# Nanobody substitutions against bacterial thioredoxin

A tryptophan immediately before the first active-site cysteine was the most distinctive residue of this site on bacterial thioredoxin, a small redox protein. All structures and outcomes described here are model predictions, and none was checked by experiment.

Target sequence: MMSTFIETEDTKFAENIKKDTGLALVLFKSEWCPSCKRLWPVAEKISNDYKNKVNFFWTDASKNLKIATEYGVLAIPTLILFKGGIEKARNIGYLTENDLRAFIDKNA

Starting nanobody (VHH), numbered sequentially rather than by an antibody scheme: QVQLQESGGGLVQAGGSLRLSCAASGSNISGAAAGWYRQAPGKQREFVAISNSELTDYAGSVKGRFTISRDNAKNTVYLQMNSLEPEDTAVYYCNVLFNGRFYWGQGTQVTVSA

Folding the sequences together gives this model.
Amino acid sequence: MMSTFIETEDTKFAENIKKDTGLALVLFKSEWCPSCKRLWPVAEKISNDYKNKVNFFWTDASKNLKIATEYGVLAIPTLILFKGGIEKARNIGYLTENDLRAFIDKNA
Amino acid sequence: QVQLQESGGGLVQAGGSLRLSCAASGSNISGAAAGWYRQAPGKQREFVAISNSELTDYAGSVKGRFTISRDNAKNTVYLQMNSLEPEDTAVYYCNVLFNGRFYWGQGTQVTVSA
Repeated sequence: MMSTFIETEDTKFAENIKKDTGLALVLFKSEWCPSCKRLWPVAEKISNDYKNKVNFFWTDASKNLKIATEYGVLAIPTLILFKGGIEKARNIGYLTENDLRAFIDKNA
Repeated sequence: QVQLQESGGGLVQAGGSLRLSCAASGSNISGAAAGWYRQAPGKQREFVAISNSELTDYAGSVKGRFTISRDNAKNTVYLQMNSLEPEDTAVYYCNVLFNGRFYWGQGTQVTVSA
């Protein structure tokens, strides 16, 4: 199954996101989370539509506690948009396709 | 809202066993993912074990020695720790992922002497 999302983790986050000079969207999720399962196909579709404009990452928030703690992620799914390695915006919980597009467009 | 209370920690000699309990109140957590984490002095809190009704996973360092289980009638999650080593010394925390939110207990100290 092909996906434009790249997995990041505690040891890779600085290289993947903090040193990125462009836009990065990080999805905090877990395979243990039903609402994350609802969001995933929406996020995959959007990632394909934006693949040359935004770099897409996901991380398992149940296992990557350093990142989750650093950014205060207390609930999942959570999307955080970074620009030049700096957090610009976040969304907590499920988003429809249209709302996710608006989230990216408004904050890009 | 979920409230979690750990118990069962203590001092034990290397090679010994302990069973930790995590009693949940406020909501029925059957079916929710629940896990155990630990933090040794001067180190970051790290994953130990997690399970729900279908899946179970362990950190490599504890696989084969630790077993997570639950008793849904008691709304309680357990961690059976066998063949304990001094490196297992840490504060152990229970965690539940309920309705998309992480809830944490206060921790229970486990100290393993050589």

That tryptophan, target W32, lay in a loop and was surrounded by binder A33 in CDR1, I50, N52, L55 and D57 in CDR2, and L97 in CDR3. Binder G100 and F102, also in CDR3, formed backbone hydrogen bonds with target I76 and L74, respectively. The binder's framework met target S62, K63 and L65. Each mutant was compared with its parent, the best design up to that point.

## I50Y/L55K

I50Y/L55K ranked far worse than the starting design. Both original CDR2 side chains had packed on target W32. The mutant could not be placed reliably on the target, so neither the added bulk nor the charge could be singled out.

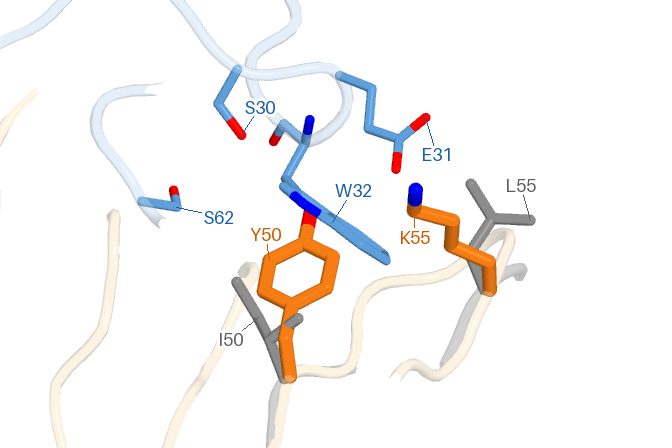
I50Y/L55K overlaid on the parent's pose near target E31, W32 and S62, with old side chains gray, new ones orange and target residues blue. These views use one predicted model apiece and draw its polar contacts as dashes; only those that persist from model to model count as bonds in the text.

## G100S/F102I

With G100S/F102I, predicted binding was much weaker. These CDR3 positions had paired with the target backbone, and F102 had also packed on target A61, L74 and I76. Losing the ring or glycine's flexibility may have disturbed this pairing, though the modelled complex was too uncertain to tell.

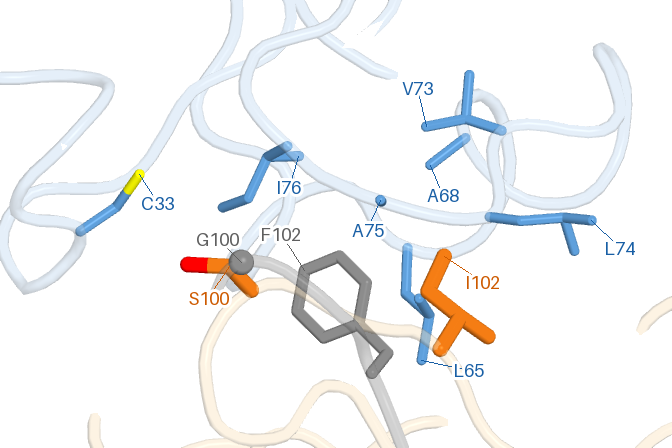
G100S/F102I beside target L74, A75 and I76.

## I50L/L55P

I50L/L55P was computed to be highly unfavorable. Two aliphatic contacts with target W32 were altered, and no dependable binding mode emerged. Proline restricts the backbone and may have reshaped CDR2.

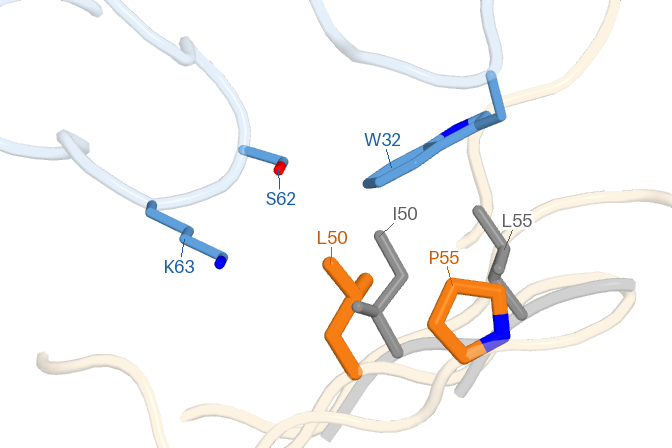
I50L/L55P near target W32, S62 and K63.

## N52D/G100N

Predicted affinity was lower for N52D/G100N. The pair put a charge where binder N52 had touched target W32 and an amide side chain on the glycine bonded to target I76. The mutant's placement was uncertain, leaving the cause open.

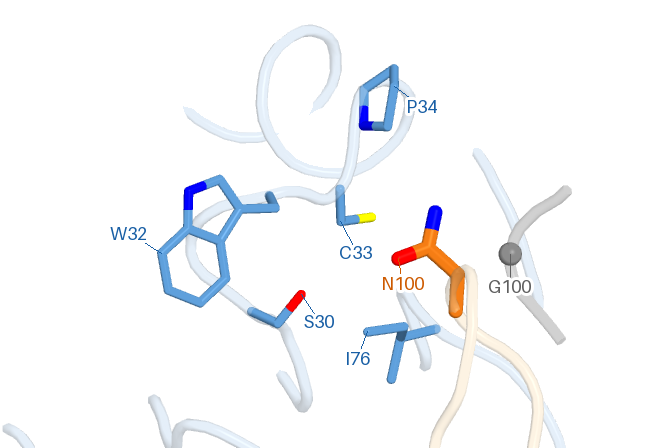
G100N near target W32, C33, P34 and I76.

## I50G/T56V

I50G/T56V was predicted to be severely damaging. Binder T56, in CDR2, had only grazed target W32, whereas I50 had packed against it. Removing the isoleucine side chain plausibly left a gap, but there was no trustworthy pose to confirm this.

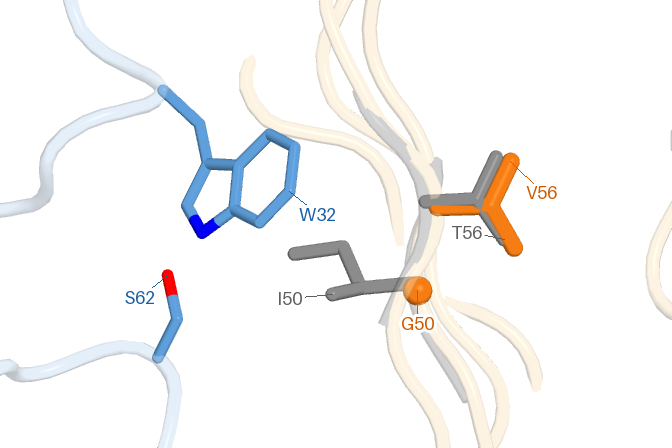
I50G/T56V superimposed on the parent's pose, with target W32 and S62.

## N52F/G100Y

The N52F/G100Y mutant ranked well below the parent. Aromatic rings replaced small residues facing target W32 and I76. Crowding was a possible cause, although the model found no clear docking arrangement.

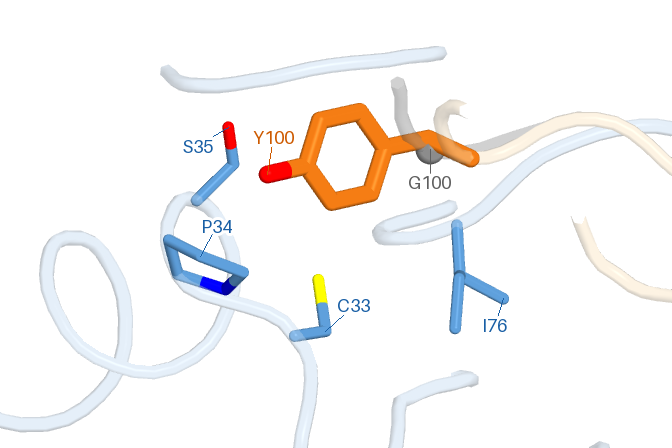
G100Y near target C33, P34, S35 and I76.

## T56I/G100I

T56I/G100I gave weaker predicted binding. Isoleucine replaced both the peripheral CDR2 threonine and the glycine bonded to target I76. A branched side chain may have strained CDR3, but the new contacts could not be established.

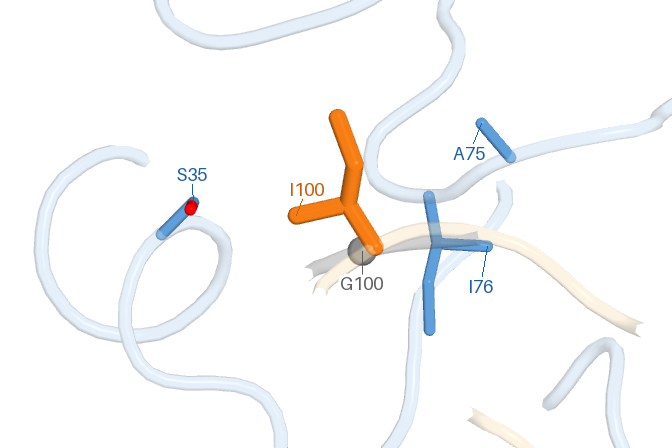
G100I beside target S35, A75 and I76.

## T56D/R101G

For T56D/R101G, predicted affinity fell sharply and the pose became unreliable. Binder T56 had only brushed target W32, as had CDR3 residue R101 with target L74 and A75. Such light contacts did not explain the loss.

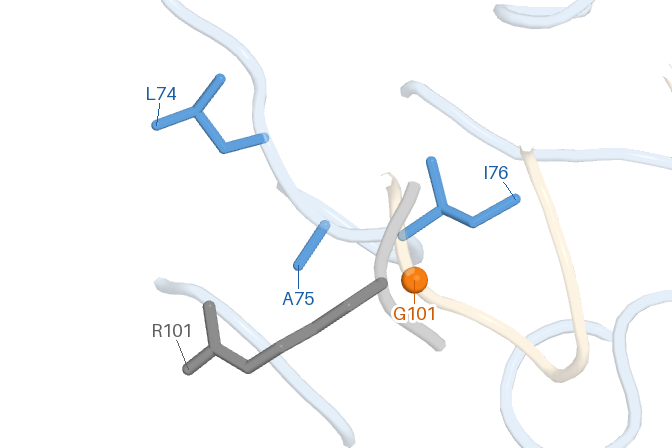
R101G beside target L74, A75 and I76.

## N52S/T56R

N52S/T56R ranked far worse. It shortened a CDR2 side chain resting on target W32 and added a long, positive one nearby. Without a well-defined complex, their effects could not be separated.

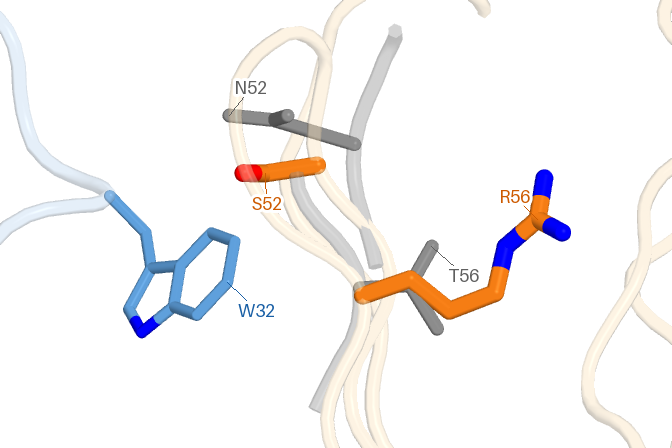
N52S/T56R laid over the parent's pose at target W32.

## A33M/I50W

A33M/I50W was predicted to be very damaging. Both substitutions enlarged binder residues already in contact with target W32. They may have filled space that its indole ring needed, though no convincing pose was obtained.

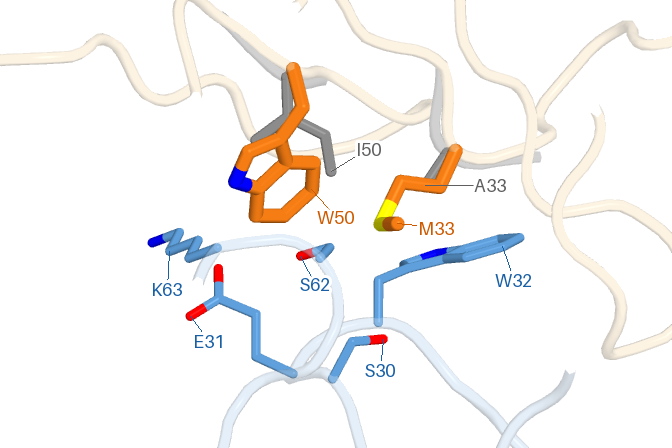
A33M/I50W around target E31, W32 and S62.

## A33I

A33I alone made predicted binding much weaker. The CDR1 alanine had packed on target W32, and with isoleucine the nanobody no longer had a well-defined position. Together with the methionine mutant, this suggested little room beyond a methyl group.

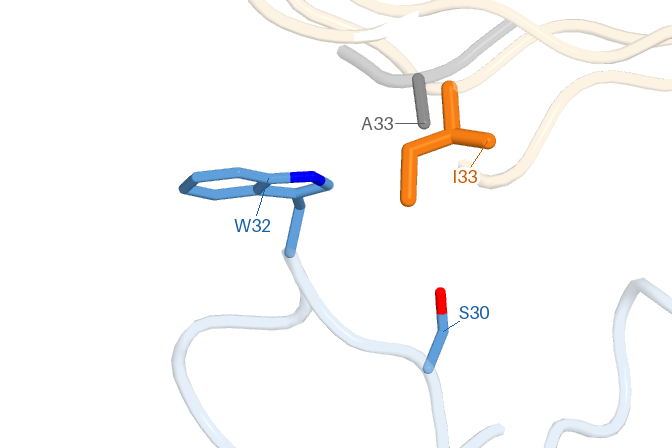
A33I next to target S30 and W32.

## I50S/T56P

I50S/T56P was computed to be unfavorable. Serine offered less nonpolar surface than the isoleucine that had lain against target W32, and proline constrained the edge of CDR2. Either could have mattered, as the resulting interface was unresolved.

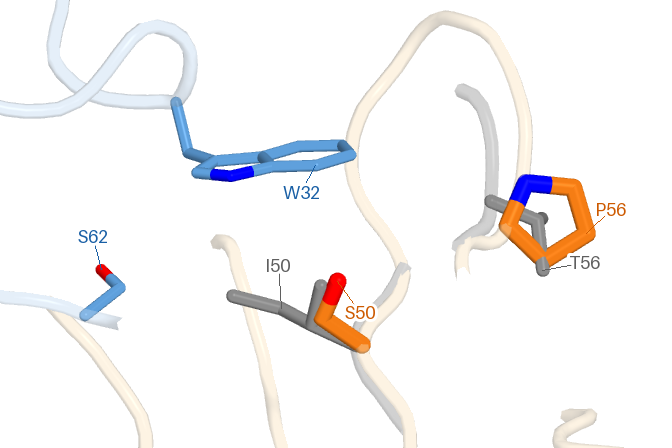
I50S/T56P mapped onto the parent's pose near target W32 and S62.

## T56M/G100D

T56M/G100D ranked better and became the new parent. Binder M56 only skimmed target W32, as threonine had. D100 kept the backbone hydrogen bond to target I76 and gained a hydrogen bond to target S35.

That serine lay near the start of a helix, where a short carboxylate is often well accommodated. The new bond was the likelier source of the gain, although neither substitution was tried alone. Position 100 evidently did not require glycine.

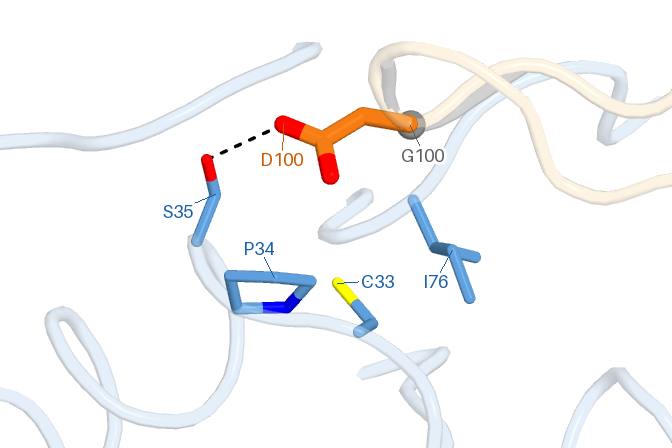
G100D beside target C33, P34, S35 and I76.

## L55K

Predicted affinity was higher with L55K, which was carried forward. Like leucine, the lysine packed on target W32, but it also formed a salt bridge with target E31. Its hydrocarbon stem and charged tip suited these adjacent residues, apparently outweighing the nearby positive charge of target K37. The same substitution had fared poorly alongside I50Y in the starting design, suggesting that context mattered.

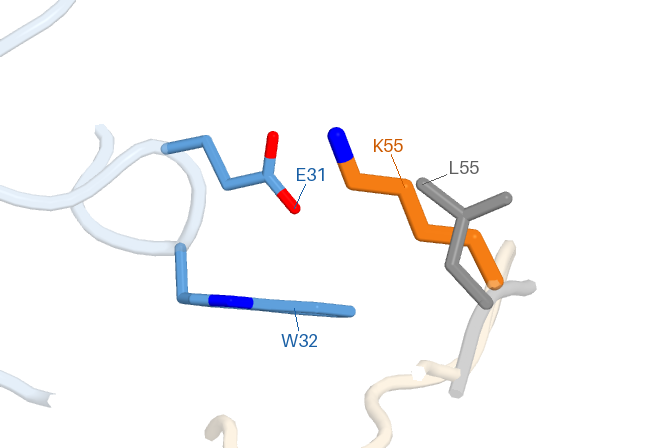
L55K beside target E31 and W32.

## D100T/R101S

D100T/R101S was computed to be strongly unfavorable. Binder T100 retained the backbone bond to target I76 but lost the bond to S35. R101 had packed on target A75 in this parent, whereas serine made only glancing contact with L74 and A75. Binder L97 also lost its packing on target W32, suggesting a wider loosening of CDR3.

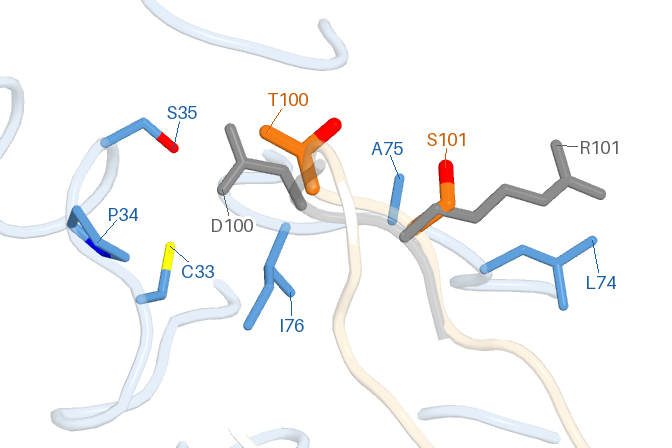
D100T/R101S near target S35, L74, A75 and I76.

## D57N/F102W

Predicted binding was far weaker for D57N/F102W. Binder D57 had packed on target W32 and formed a salt bridge with K63. Neutral asparagine removed a like-charge pairing with target E31, but scarcely reached W32 or K63, and binder F47 lost its K63 contact too.

Binder W102 kept the backbone bond to target L74 and the packing on I76, but rested on S62 instead of A61 and L74. Both the lost salt bridge and the displaced ring may have contributed.

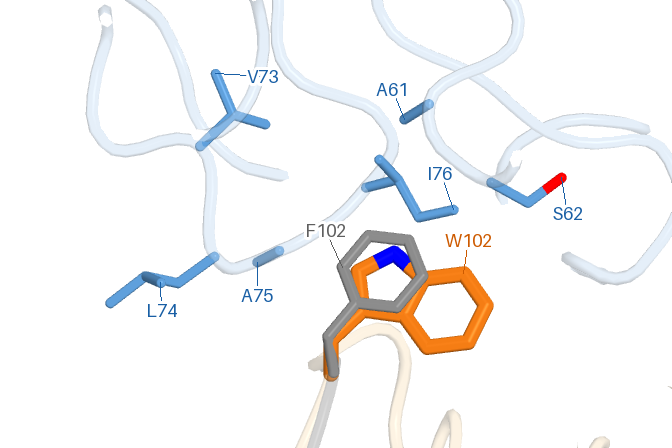
F102W among target A61, S62, L74 and I76.

## I50L/D57S

I50L/D57S ranked much worse than the parent. Both positions had packed on target W32, and serine lacked the charge that had paired with target K63. The result was consistent with a role for that salt bridge, but the pose was uncertain and leucine may also have fitted poorly.

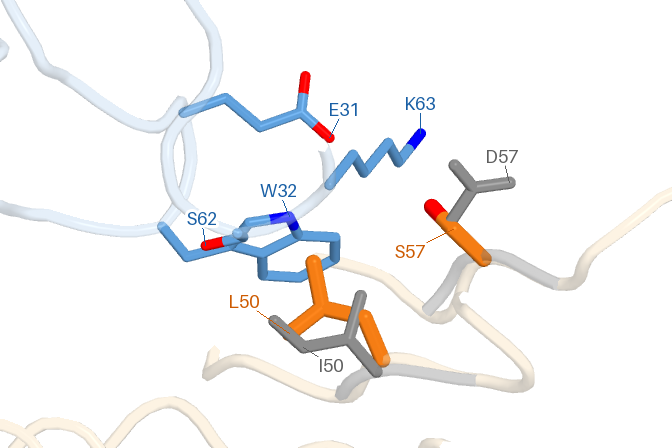
I50L/D57S overlaid on the parent's pose near target E31, W32 and K63.

## N28D/I50Y

N28D/I50Y was predicted to be advantageous, and both substitutions were kept. Position 28, in CDR1, had no persistent target contact before or after. Binder Y50 packed on target W32 as isoleucine had, perhaps offering a broader surface to the indole, although an indirect effect of D28 could not be excluded. Binder F102 lost its packing on target L74 but kept the backbone bond.

Y50 and K55, the pair that had ranked far worse at the outset, now coexisted with D28, M56 and D100. The contacts did not establish why the outcome differed.

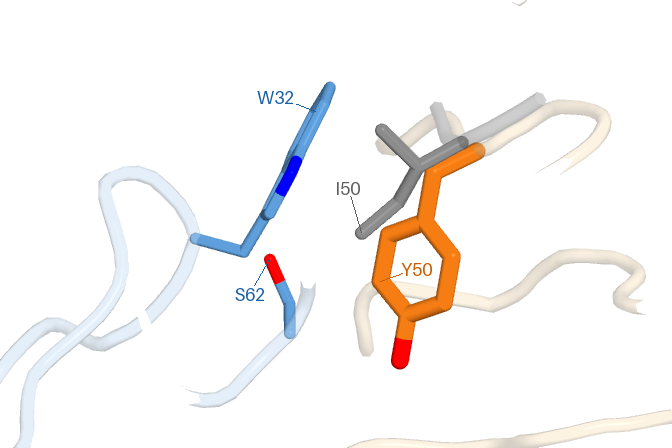
I50Y beside target W32 and S62.

## Y50H/F102Y

Y50H/F102Y lowered predicted affinity greatly. Binder H50 still packed on target W32 and also reached S62. Y102 preserved the backbone bond to target L74 and the packing on I76, but lost A61. The added hydroxyl may have suited that nonpolar patch poorly, or the smaller, more polar histidine may have covered W32 less well.

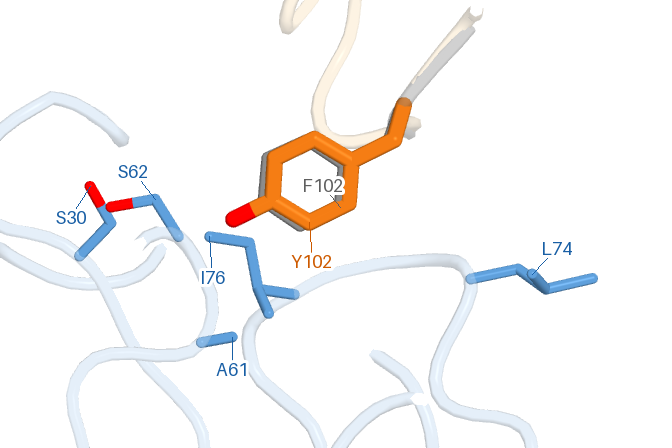
F102Y near target A61, S62, L74 and I76.

## The resulting design

The best design was the N28D/I50Y mutant, carrying N28D/I50Y/L55K/T56M/G100D relative to the start. It ranked far better than the starting nanobody, and its interface was predicted with confidence.

Final sequence: QVQLQESGGGLVQAGGSLRLSCAASGSDISGAAAGWYRQAPGKQREFVAYSNSEKMDYAGSVKGRFTISRDNAKNTVYLQMNSLEPEDTAVYYCNVLFNDRFYWGQGTQVTVSA

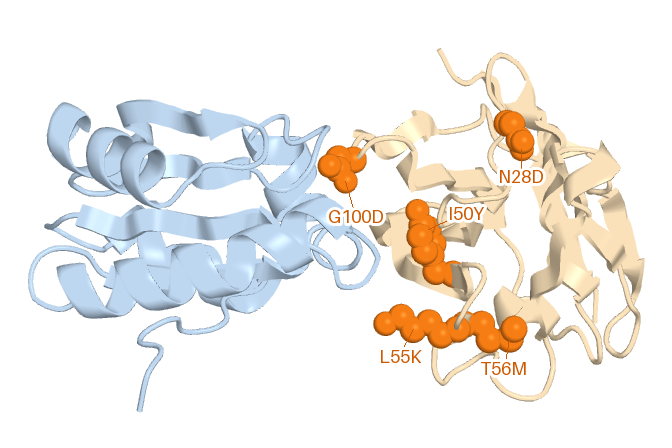
The final complex, with the target pale blue, the binder pale orange and side chains that differ from the start shown as orange spheres.

## What the target wanted from a binder

The predictions favored a close enclosure of target W32, formed by a small binder A33, an aromatic Y50 in the final background, N52, the stem of K55, D57 and a hydrophobic L97. Complementary charges flanked it, with binder K55 paired to target E31 and binder D57 to target K63.

In CDR3, they favored backbone pairing with target L74 and I76, an aspartate at 100 to reach target S35, and a phenylalanine at 102 against target A61 and I76. Binder R101 lay against target L74. Framework residues Y37, R45, F47 and W104 covered target S62, K63 and L65, but were never varied.

The clearest thing to avoid was a bulky, branched residue at binder position 33. Mutants that removed the charge at 57 or replaced N52, D100, R101 or F102 also ranked worse, though each carried a second substitution. Such paired results called for caution, since Y50 and K55 were predicted to be damaging together in one background yet both belonged to the best design.